# Editing a minibinder against an Alcanivorax PPE repeat-containing protein

The starting design is an 86-residue minibinder that lies along the C-terminal strands of its target, a PPE repeat-containing protein from Alcanivorax. Structures are modelled, and computation rather than measurement decides whether an edit strengthens, weakens or maintains binding.

Target, possibly a single domain: MLITALQGHAGDLSLFNEISLENSADISQTGSDLSAYVSQTGGNTATVDQNGHQHQSRLIQNGHGNQADILQYGTAQQADITQLGWENLAIVAQYGTGNIVTIDQNGISNTAIVEQLGEYNFAAIAQYGIGNHAEVSQHGTTNTVSVSQYGAGMYVSIQQWD

Starting binder: MKKYSFEVYIKFKDKETGKINELHIESYFEGEEEDLPKPKPEEGSNINDVLKEVNGDQVKLPNGEDEDKYELLEFEFEVEEEEEEE

Modelled complex:
């Protein structure tokens, strides 16, 4: 079991363990009241970059070759990512206030990409299988969408605005 | 087998707030032409039923099943056979 170190401003963070067999985590926090939890088992890569205030990130990677990149800018962004399996990719970029994303990948070579620009947007992506691809782009306020891919080679790209 | 790309555009209104939302979806399908979705949204269709006709259960709006919440304003659906790649 690996507990990856959480880096924080103002001493808000409590527990760190960056050392794992072939795991890599890079956590950068600028601002205040920031929380990043990263748990990696196997050989996985994580980058968490939080800039601003009250951001929350939770990342669980179990398997090999999984990669997650989280960028949170502004206030009160929330990201929750779980990657189980092999070579899954999750990319999250949140700009503004109170946007929420959840990504649950279980399988091989699934790709989830979420960009949220604005306020209180919600995106959920669940991918179970092989080679599934989902992209979500939300611009505005209170846009909401859920993506579920159960299969192989499924593809969806979604843009929302108001 | 042939590969088709789908583009869906949906514009809808939240009946309580009056807020207009727009949704654009790109997806693809491999198979036979007779198996292509042929969505025909009807009066009273909720947004998730429309999405299901195009993409199955792949894309949903949370609470999109509530027929009293959303009003479908515009729906466009385009399918195009993909050209062979070089």
């Amino acid at each position: 079991m690996l507990i990856t170190a959480l880096q924080g401003h103002a001493g808000d963070l409590s527990l760190f363990n960056e050392i794992s067999l072939e795991n890599s985590a890079d956590i950068s926090q600028t601002g205040s009241d920031l929380s990043a939890y990263v748990s990696q088992t196997g050989g996985n890569t994580a980058t968490v970059d939080q800039n601003g205030h009250q951001h929350q990130s939770r990342l669980i990677q179990n398997g090999h070759g999984n990669q997650a990149d989280i960028l949170q800018y502004g206030t009160a962004q929330q990201a929750d990512i779980t990657q189980l399996g092999w070579e899954n990719l999750a990319i999250v970029a949140q700009y503004g206030t109170g946007n929420i994303v959840t990504i649950d990948q279980n399988g091989i070579s699934n790709t989830a990409i979420v960009e949220q620009l604005g306020e209180y947007n919600f995106a959920a992506i669940a991918q179970y299988g092989i080679g599934n691809h989902a992209e979500v782009s939300q611009h505005g306020t209170t846009n909401t969408v859920s993506v579920s891919q159960y299969g192989a080679g499924m593809y969806v790209s979604i843009q929302q605005w108001d | 087998m042939k590969k088709y790309s789908f583009e869906v555009y949906i514009k809808f209104k939240d009946k309580e707030t009056g807020k207009i939302n727009e949704l654009h979806i790109e997806s693809y399908f491999e198979g036979e032409e007779e198996d292509l979705p042929k969505p025909k949204p009807e009066e009273g269709s909720n947004i998730n039923d429309v999405l299901k006709e195009v993409n199955g259960d792949q894309v949903k709006l949370p609470n999109g099943e509530d027929e009293d919440k959303y009003e479908l304003l515009e729906f466009e659906f385009e399918v195009e056979e993909e050209e062979e790649e070089e």

The binder's second strand pairs with the target's last strand through backbone hydrogen bonds to Ser157, Gln159 and Trp161. A binder loop, residues 58 to 62, pairs with the neighbouring target strand at Ser146 and Ser148. Throughout, residues numbered above 100 belong to the target and the rest to the binder. Each variant is built on, and compared with, the best design so far, called the parent.

## 1. p.Lys19Ala

Lys19, in the binder's second strand, hydrogen-bonds to the target's Thr142 and Thr141 backbone and forms a salt bridge with Asp162. Replacing it with alanine is expected to reduce affinity sharply, so the parent stays.

The variant cannot be placed on the target with confidence. A methyl group offers neither charge nor hydrogen-bond donors, so an important polar anchor has probably been lost.

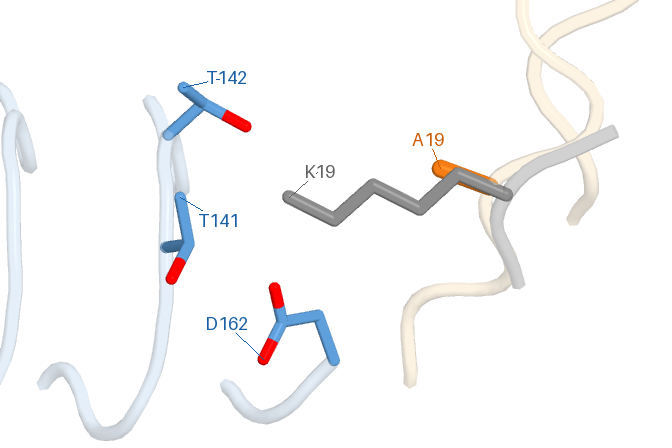
The p.Lys19Ala site with Thr141, Thr142 and Asp162, showing the old side chain in gray, the new in orange and target residues in blue. In every panel, a dashed line is a polar contact in that particular model; the text goes by what most predictions agree on, which may be fewer bonds.

## 2. p.Glu26Ala and p.Ser27Arg

Further along that strand, Glu26 pairs with the target's Ser157 backbone, and Ser27 hydrogen-bonds to the Tyr155 backbone. Together these edits are expected to reduce affinity, and both are dropped.

The binder shifts: Ala26 now pairs with Tyr155, Arg27 only grazes Gly153 and Met154, and Ile20 replaces Glu22 as the backbone partner of Trp161. The strand seems to have slipped two residues into a poorer register, though either edit could be responsible.

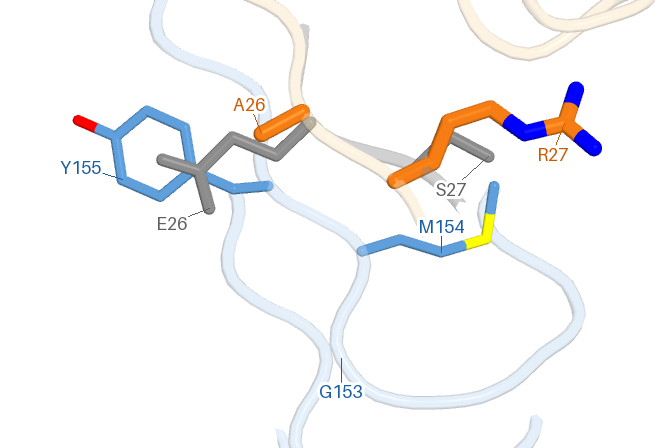
Edits p.Glu26Ala and p.Ser27Arg near Gly153, Met154 and Tyr155, with the old binder laid onto the new pose.

## 3. p.Asn21Ser

Asn21, also in the second strand, only brushes the target's Asn143, Trp161 and Asp162. Serine here is expected to enhance affinity greatly, making this variant the parent.

Ser21 brushes the same residues, while the binder's Pro62 gains contact with Ser146. A smaller polar side chain may let the binder settle better, but the contacts hardly explain so large a gain.

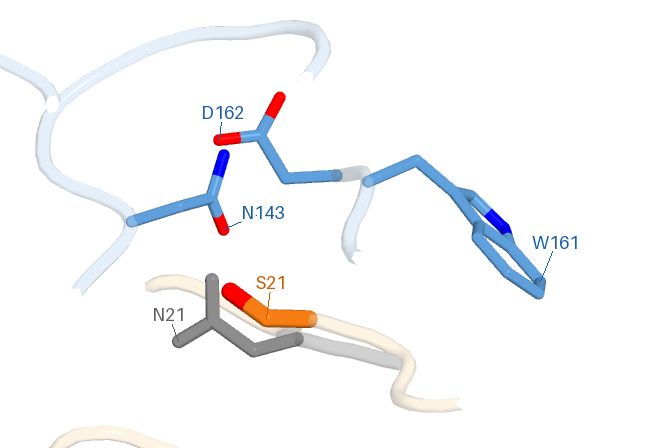
The p.Asn21Ser site beside Asn143, Trp161 and Asp162.

## 4. p.Ser27Phe, p.Gln58Ser and p.Lys60Asn

Ser27 bonds to the target's Tyr155 backbone. In the loop, Gln58 pairs with Ser148, hydrogen-bonds to Gln149 and rests against Gln149, Met154 and Val156, while Lys60 pairs with Ser146. This combination is expected to reduce affinity severely and is discarded.

Phe27 trades its hydrogen bond for contact with Val156, and Asn60 keeps its pairing. Ser58 bonds only to Ser148, losing all of glutamine's packing. That loss is a plausible cause, although no edit is isolated.

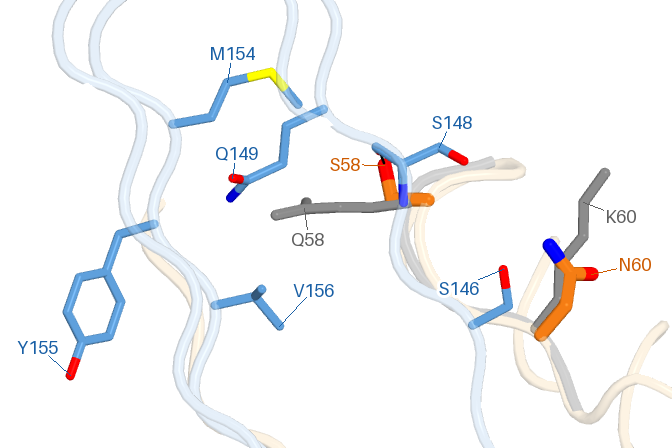
Edits p.Gln58Ser and p.Lys60Asn with Ser146, Ser148, Gln149, Met154, Tyr155 and Val156.

## 5. p.Glu22His and p.His24Leu

Both binder residues lie against the target's Trp161. Glu22 bonds to it through backbone pairing and a further hydrogen bond, while His24 pairs with Gln159. The edits are expected to enhance affinity, and both carry forward.

Backbone pairing persists. His22 loses the extra hydrogen bond but stays against Trp161, and Leu24 packs against both Trp161 and Gln159. Better cover of the indole ring, or less negative charge near Asp162, might explain the shared gain.

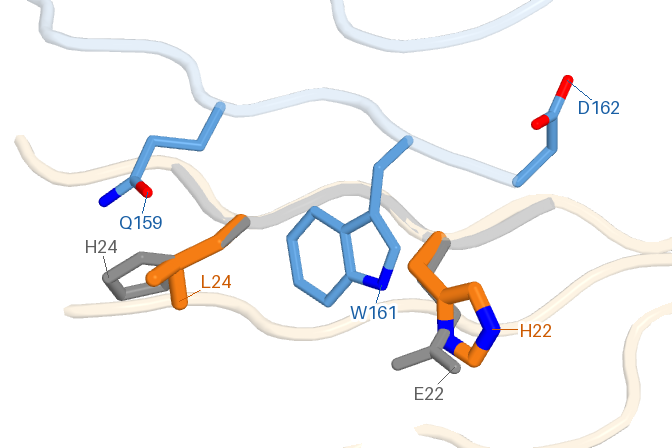
Edits p.His24Leu and p.Glu22His with Gln159, Trp161 and Asp162.

## 6. p.Ile20Val, p.Ile25Leu and p.Gln58Leu

In this parent, Ile20 skims the target's Asp162 and Ile25 skims Val156 to Ile158, while Gln58 engages Ser148, Gln149, Met154 and Val156. Affinity is expected to stay about the same, so the parent is retained.

Val20 remains peripheral, and Leu25 and Leu58 both press on Val156. Leu58 keeps the Ser148 pairing but gives up Gln149 and Met154. Hydrophobic contact may offset the lost hydrogen bond.

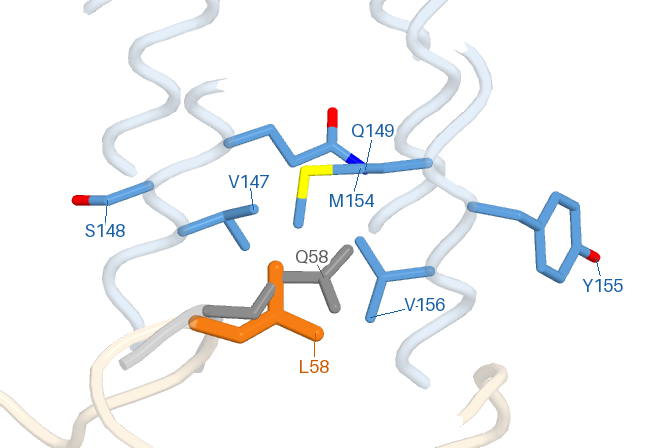
The p.Gln58Leu site with Val147, Ser148, Gln149, Met154, Tyr155 and Val156.

## 7. p.Leu24Arg and p.Tyr28Phe

Leu24 covers the target's Gln159 and Trp161, and Tyr28, in the same strand, leans on Tyr155. The variant is expected to leave affinity essentially unchanged and is not adopted.

Arg24 loses the packing against Gln159 but keeps the backbone pairing and the Trp161 contact, perhaps because its long side chain also suits an aromatic face. Phe28 still meets Tyr155, suggesting that the hydroxyl is dispensable.

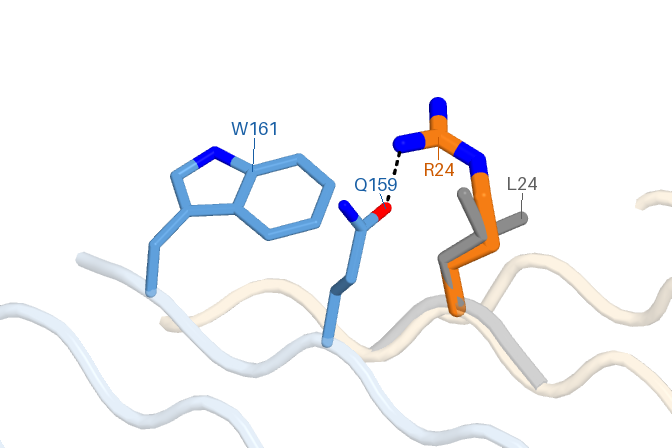
The p.Leu24Arg site with Gln159 and Trp161.

## 8. p.Tyr28Lys, p.Val59His and p.Lys60Glu

Tyr28 contacts the target's Tyr155, Val59 contacts Ile158, and Lys60 pairs with Ser146. Changing all three is expected to reduce affinity, so the parent stands.

Each replacement keeps its partner, and Lys28 adds backbone pairing with Tyr155. The binder's Ile25 gains Ile158, but Pro62 loses Phe122 and Ser146. A larger, polar histidine beside hydrophobic Ile158 could unsettle the loop, as could the charge reversal at position 60.

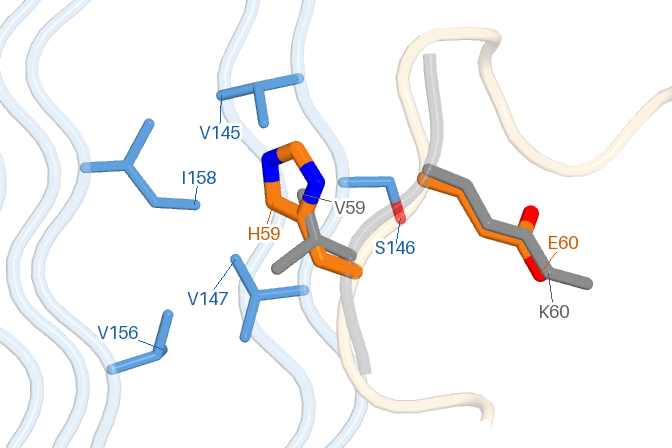
Edits p.Val59His and p.Lys60Glu with Val145, Ser146, Val147, Val156 and Ile158.

## 9. p.Leu24Val and p.Leu61Phe

Leu24 lies over the target's Gln159 and Trp161, while the loop's Leu61 makes only glancing contact with Thr144 and Gln160. These edits are expected to reduce affinity, and neither is kept.

Val24 retains its pairing and the Trp161 contact, and Phe61 touches as lightly as leucine did. Packing against Gln159 disappears, but it did with arginine too, at no net cost. Valine's short reach or phenylalanine's bulk may be responsible.

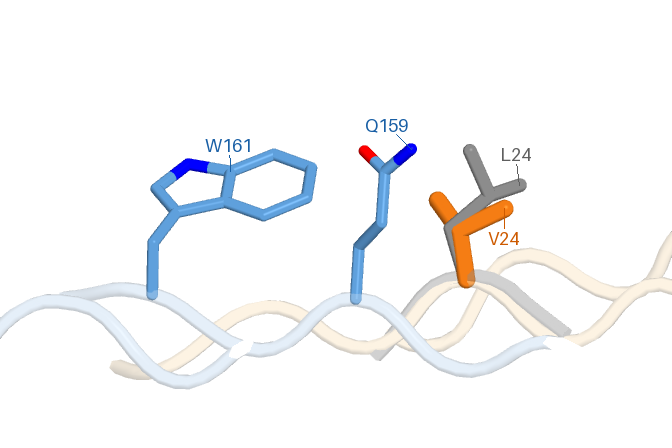
The p.Leu24Val site with Gln159 and Trp161.

## 10. p.Glu43Pro and p.Ser45Asp

Glu43 and Ser45 sit in a binder loop without lasting target contact. The pair of edits is expected to enhance affinity and enters the parent.

Neither new residue engages the target. Elsewhere, Ile25 gains contact with Ile158 and Ser27 loses its bond to Tyr155. Proline restricts backbone motion and aspartate often stabilizes the start of a nearby helix, so the benefit may come through the binder's fold.

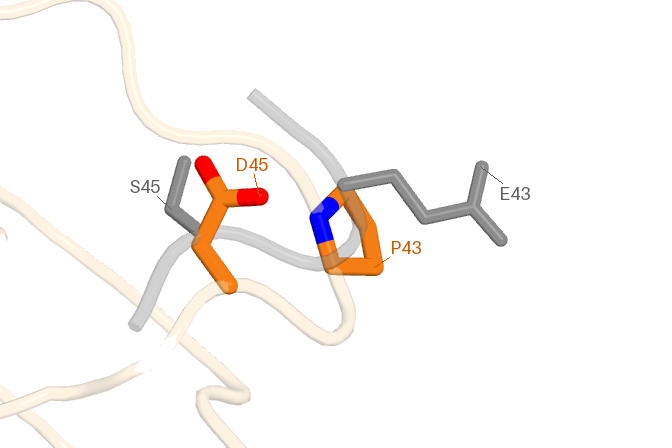
Edits p.Glu43Pro and p.Ser45Asp, with no target residue close enough to draw.

## 11. p.Val8Ile and p.Glu42Lys

Val8, in the binder's first strand, and Glu42, in a loop, have no persistent target partners. With both edited, affinity is expected to hold steady, and the parent remains.

The replacements also stay clear of the target, which probably explains the tolerance.

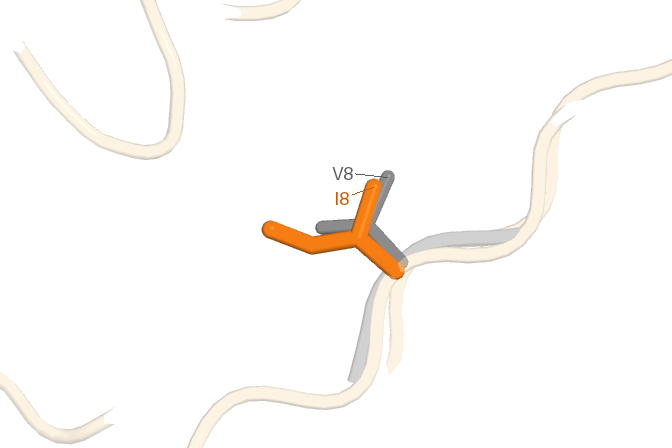
The p.Val8Ile site, with no target residue close enough to draw.

## 12. p.Lys60Ser

Lys60 pairs with the target's Ser146 through its backbone. Serine is expected to preserve affinity and is not carried forward.

Ser60 makes the same pairing, suggesting that lysine's length and positive charge add little here.

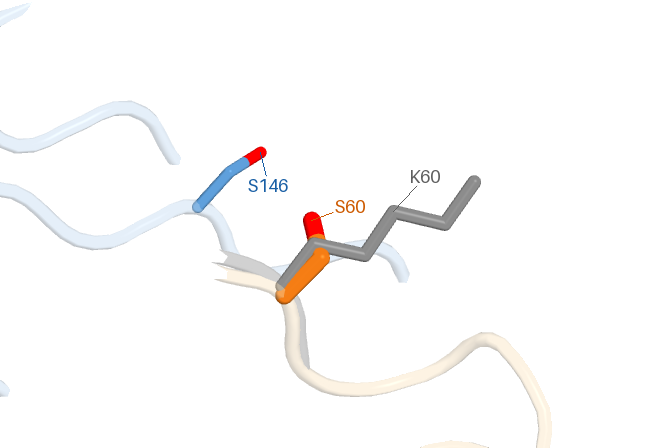
The p.Lys60Ser site with Ser146.

## 13. p.Glu42Lys, p.Ile47Val and p.Glu86Asn

Glu42 in its loop, Ile47 in the binder's first helix and Glu86 at its C-terminus all lack steady target contact. This variant is expected to enhance affinity and becomes the parent.

The new residues do not engage the target either, so contacts offer no explanation. Less negative charge may suit this acidic target, but p.Glu42Lys brought no gain alongside p.Val8Ile and cannot be credited alone.

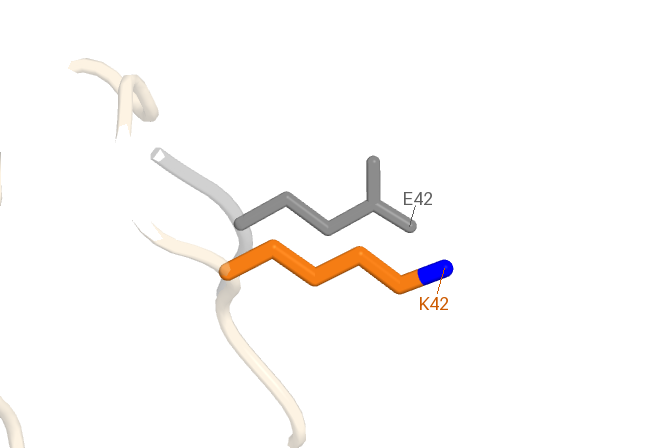
The p.Glu42Lys site, with no target residue close enough to draw.

## 14. p.Gln58Val and p.Pro62Leu

Gln58 reaches the target's Ser148, Gln149, Met154 and Val156, and Pro62 nestles against Phe122, Thr144, Val145 and Ser146. The edits are expected to reduce affinity and are set aside.

Val58 keeps only its Ser148 pairing, whereas Leu62 retains proline's contacts and adds a backbone hydrogen bond to Thr144. Ile25 loses Ile158, and Ser27 regains its bond to Tyr155. Like serine, and unlike leucine, valine at 58 misses Val156, a possible cause alongside the loss of proline's rigidity.

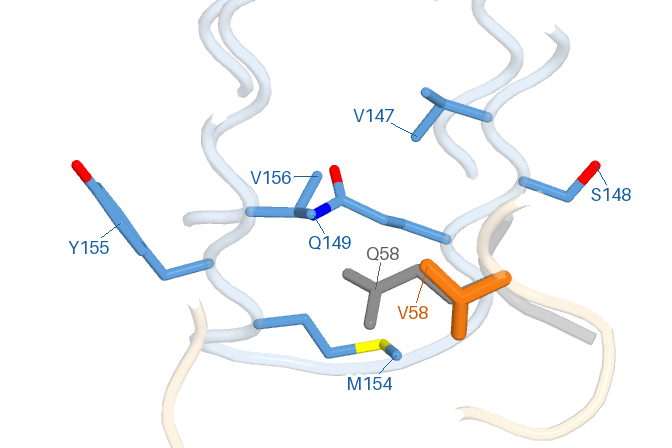
The p.Gln58Val site with Val147, Ser148, Gln149, Met154, Tyr155 and Val156.

## 15. p.Ile25Asp

Ile25, in the paired strand, rests on the target's Ile158. Aspartate is expected to reduce affinity, so the parent is unchanged.

Asp25 still touches Ile158, now joined by Leu23, but Lys19 and Ser21 lose hydrogen bonds that they make to Asn143 in the parent. A carboxylate beside a hydrophobic side chain is probably costly, and aspartate also favors strands poorly.

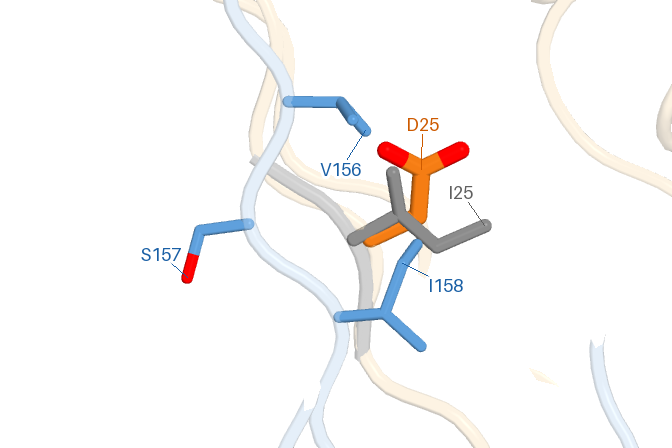
The p.Ile25Asp site with Val156, Ser157 and Ile158.

## What the target wants

The best design is variant 13, carrying p.Asn21Ser, p.Glu22His, p.His24Leu, p.Glu42Lys, p.Glu43Pro, p.Ser45Asp, p.Ile47Val and p.Glu86Asn. It is expected to enhance affinity greatly over the start, and its interface is predicted with confidence.

Final binder: MKKYSFEVYIKFKDKETGKISHLLIESYFEGEEEDLPKPKPKPGDNVNDVLKEVNGDQVKLPNGEDEDKYELLEFEFEVEEEEEEN

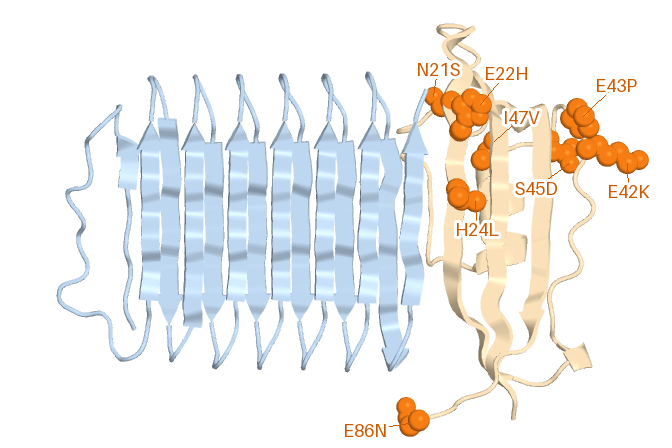
The final complex, with the target pale blue, the binder pale orange and side chains that differ from the start as orange spheres.

The predictions favor backbone pairing along both target strands, from binder positions 22, 24 and 26 on one side and 58 and 60 on the other. They favor lysine at 19 for Thr141 and Asp162, and a small serine at 21 beside Asn143. Trp161 is well served by Tyr9, His22 and a leucine or arginine at 24.

Hydrophobic side chains at 25 and 59 appear to suit Ile158, an aromatic ring at 28 suits Tyr155, and Pro62 fits against Phe122. Position 58 seems to need the reach of glutamine or leucine, while 60 accepts serine. Edits away from the interface can also help.

The predictions argue most directly against alanine at 19 and aspartate at 25. Less certainly, since those edits came in groups, they discourage short side chains at 58, bulky ones at 27, and changes that shift the strand register.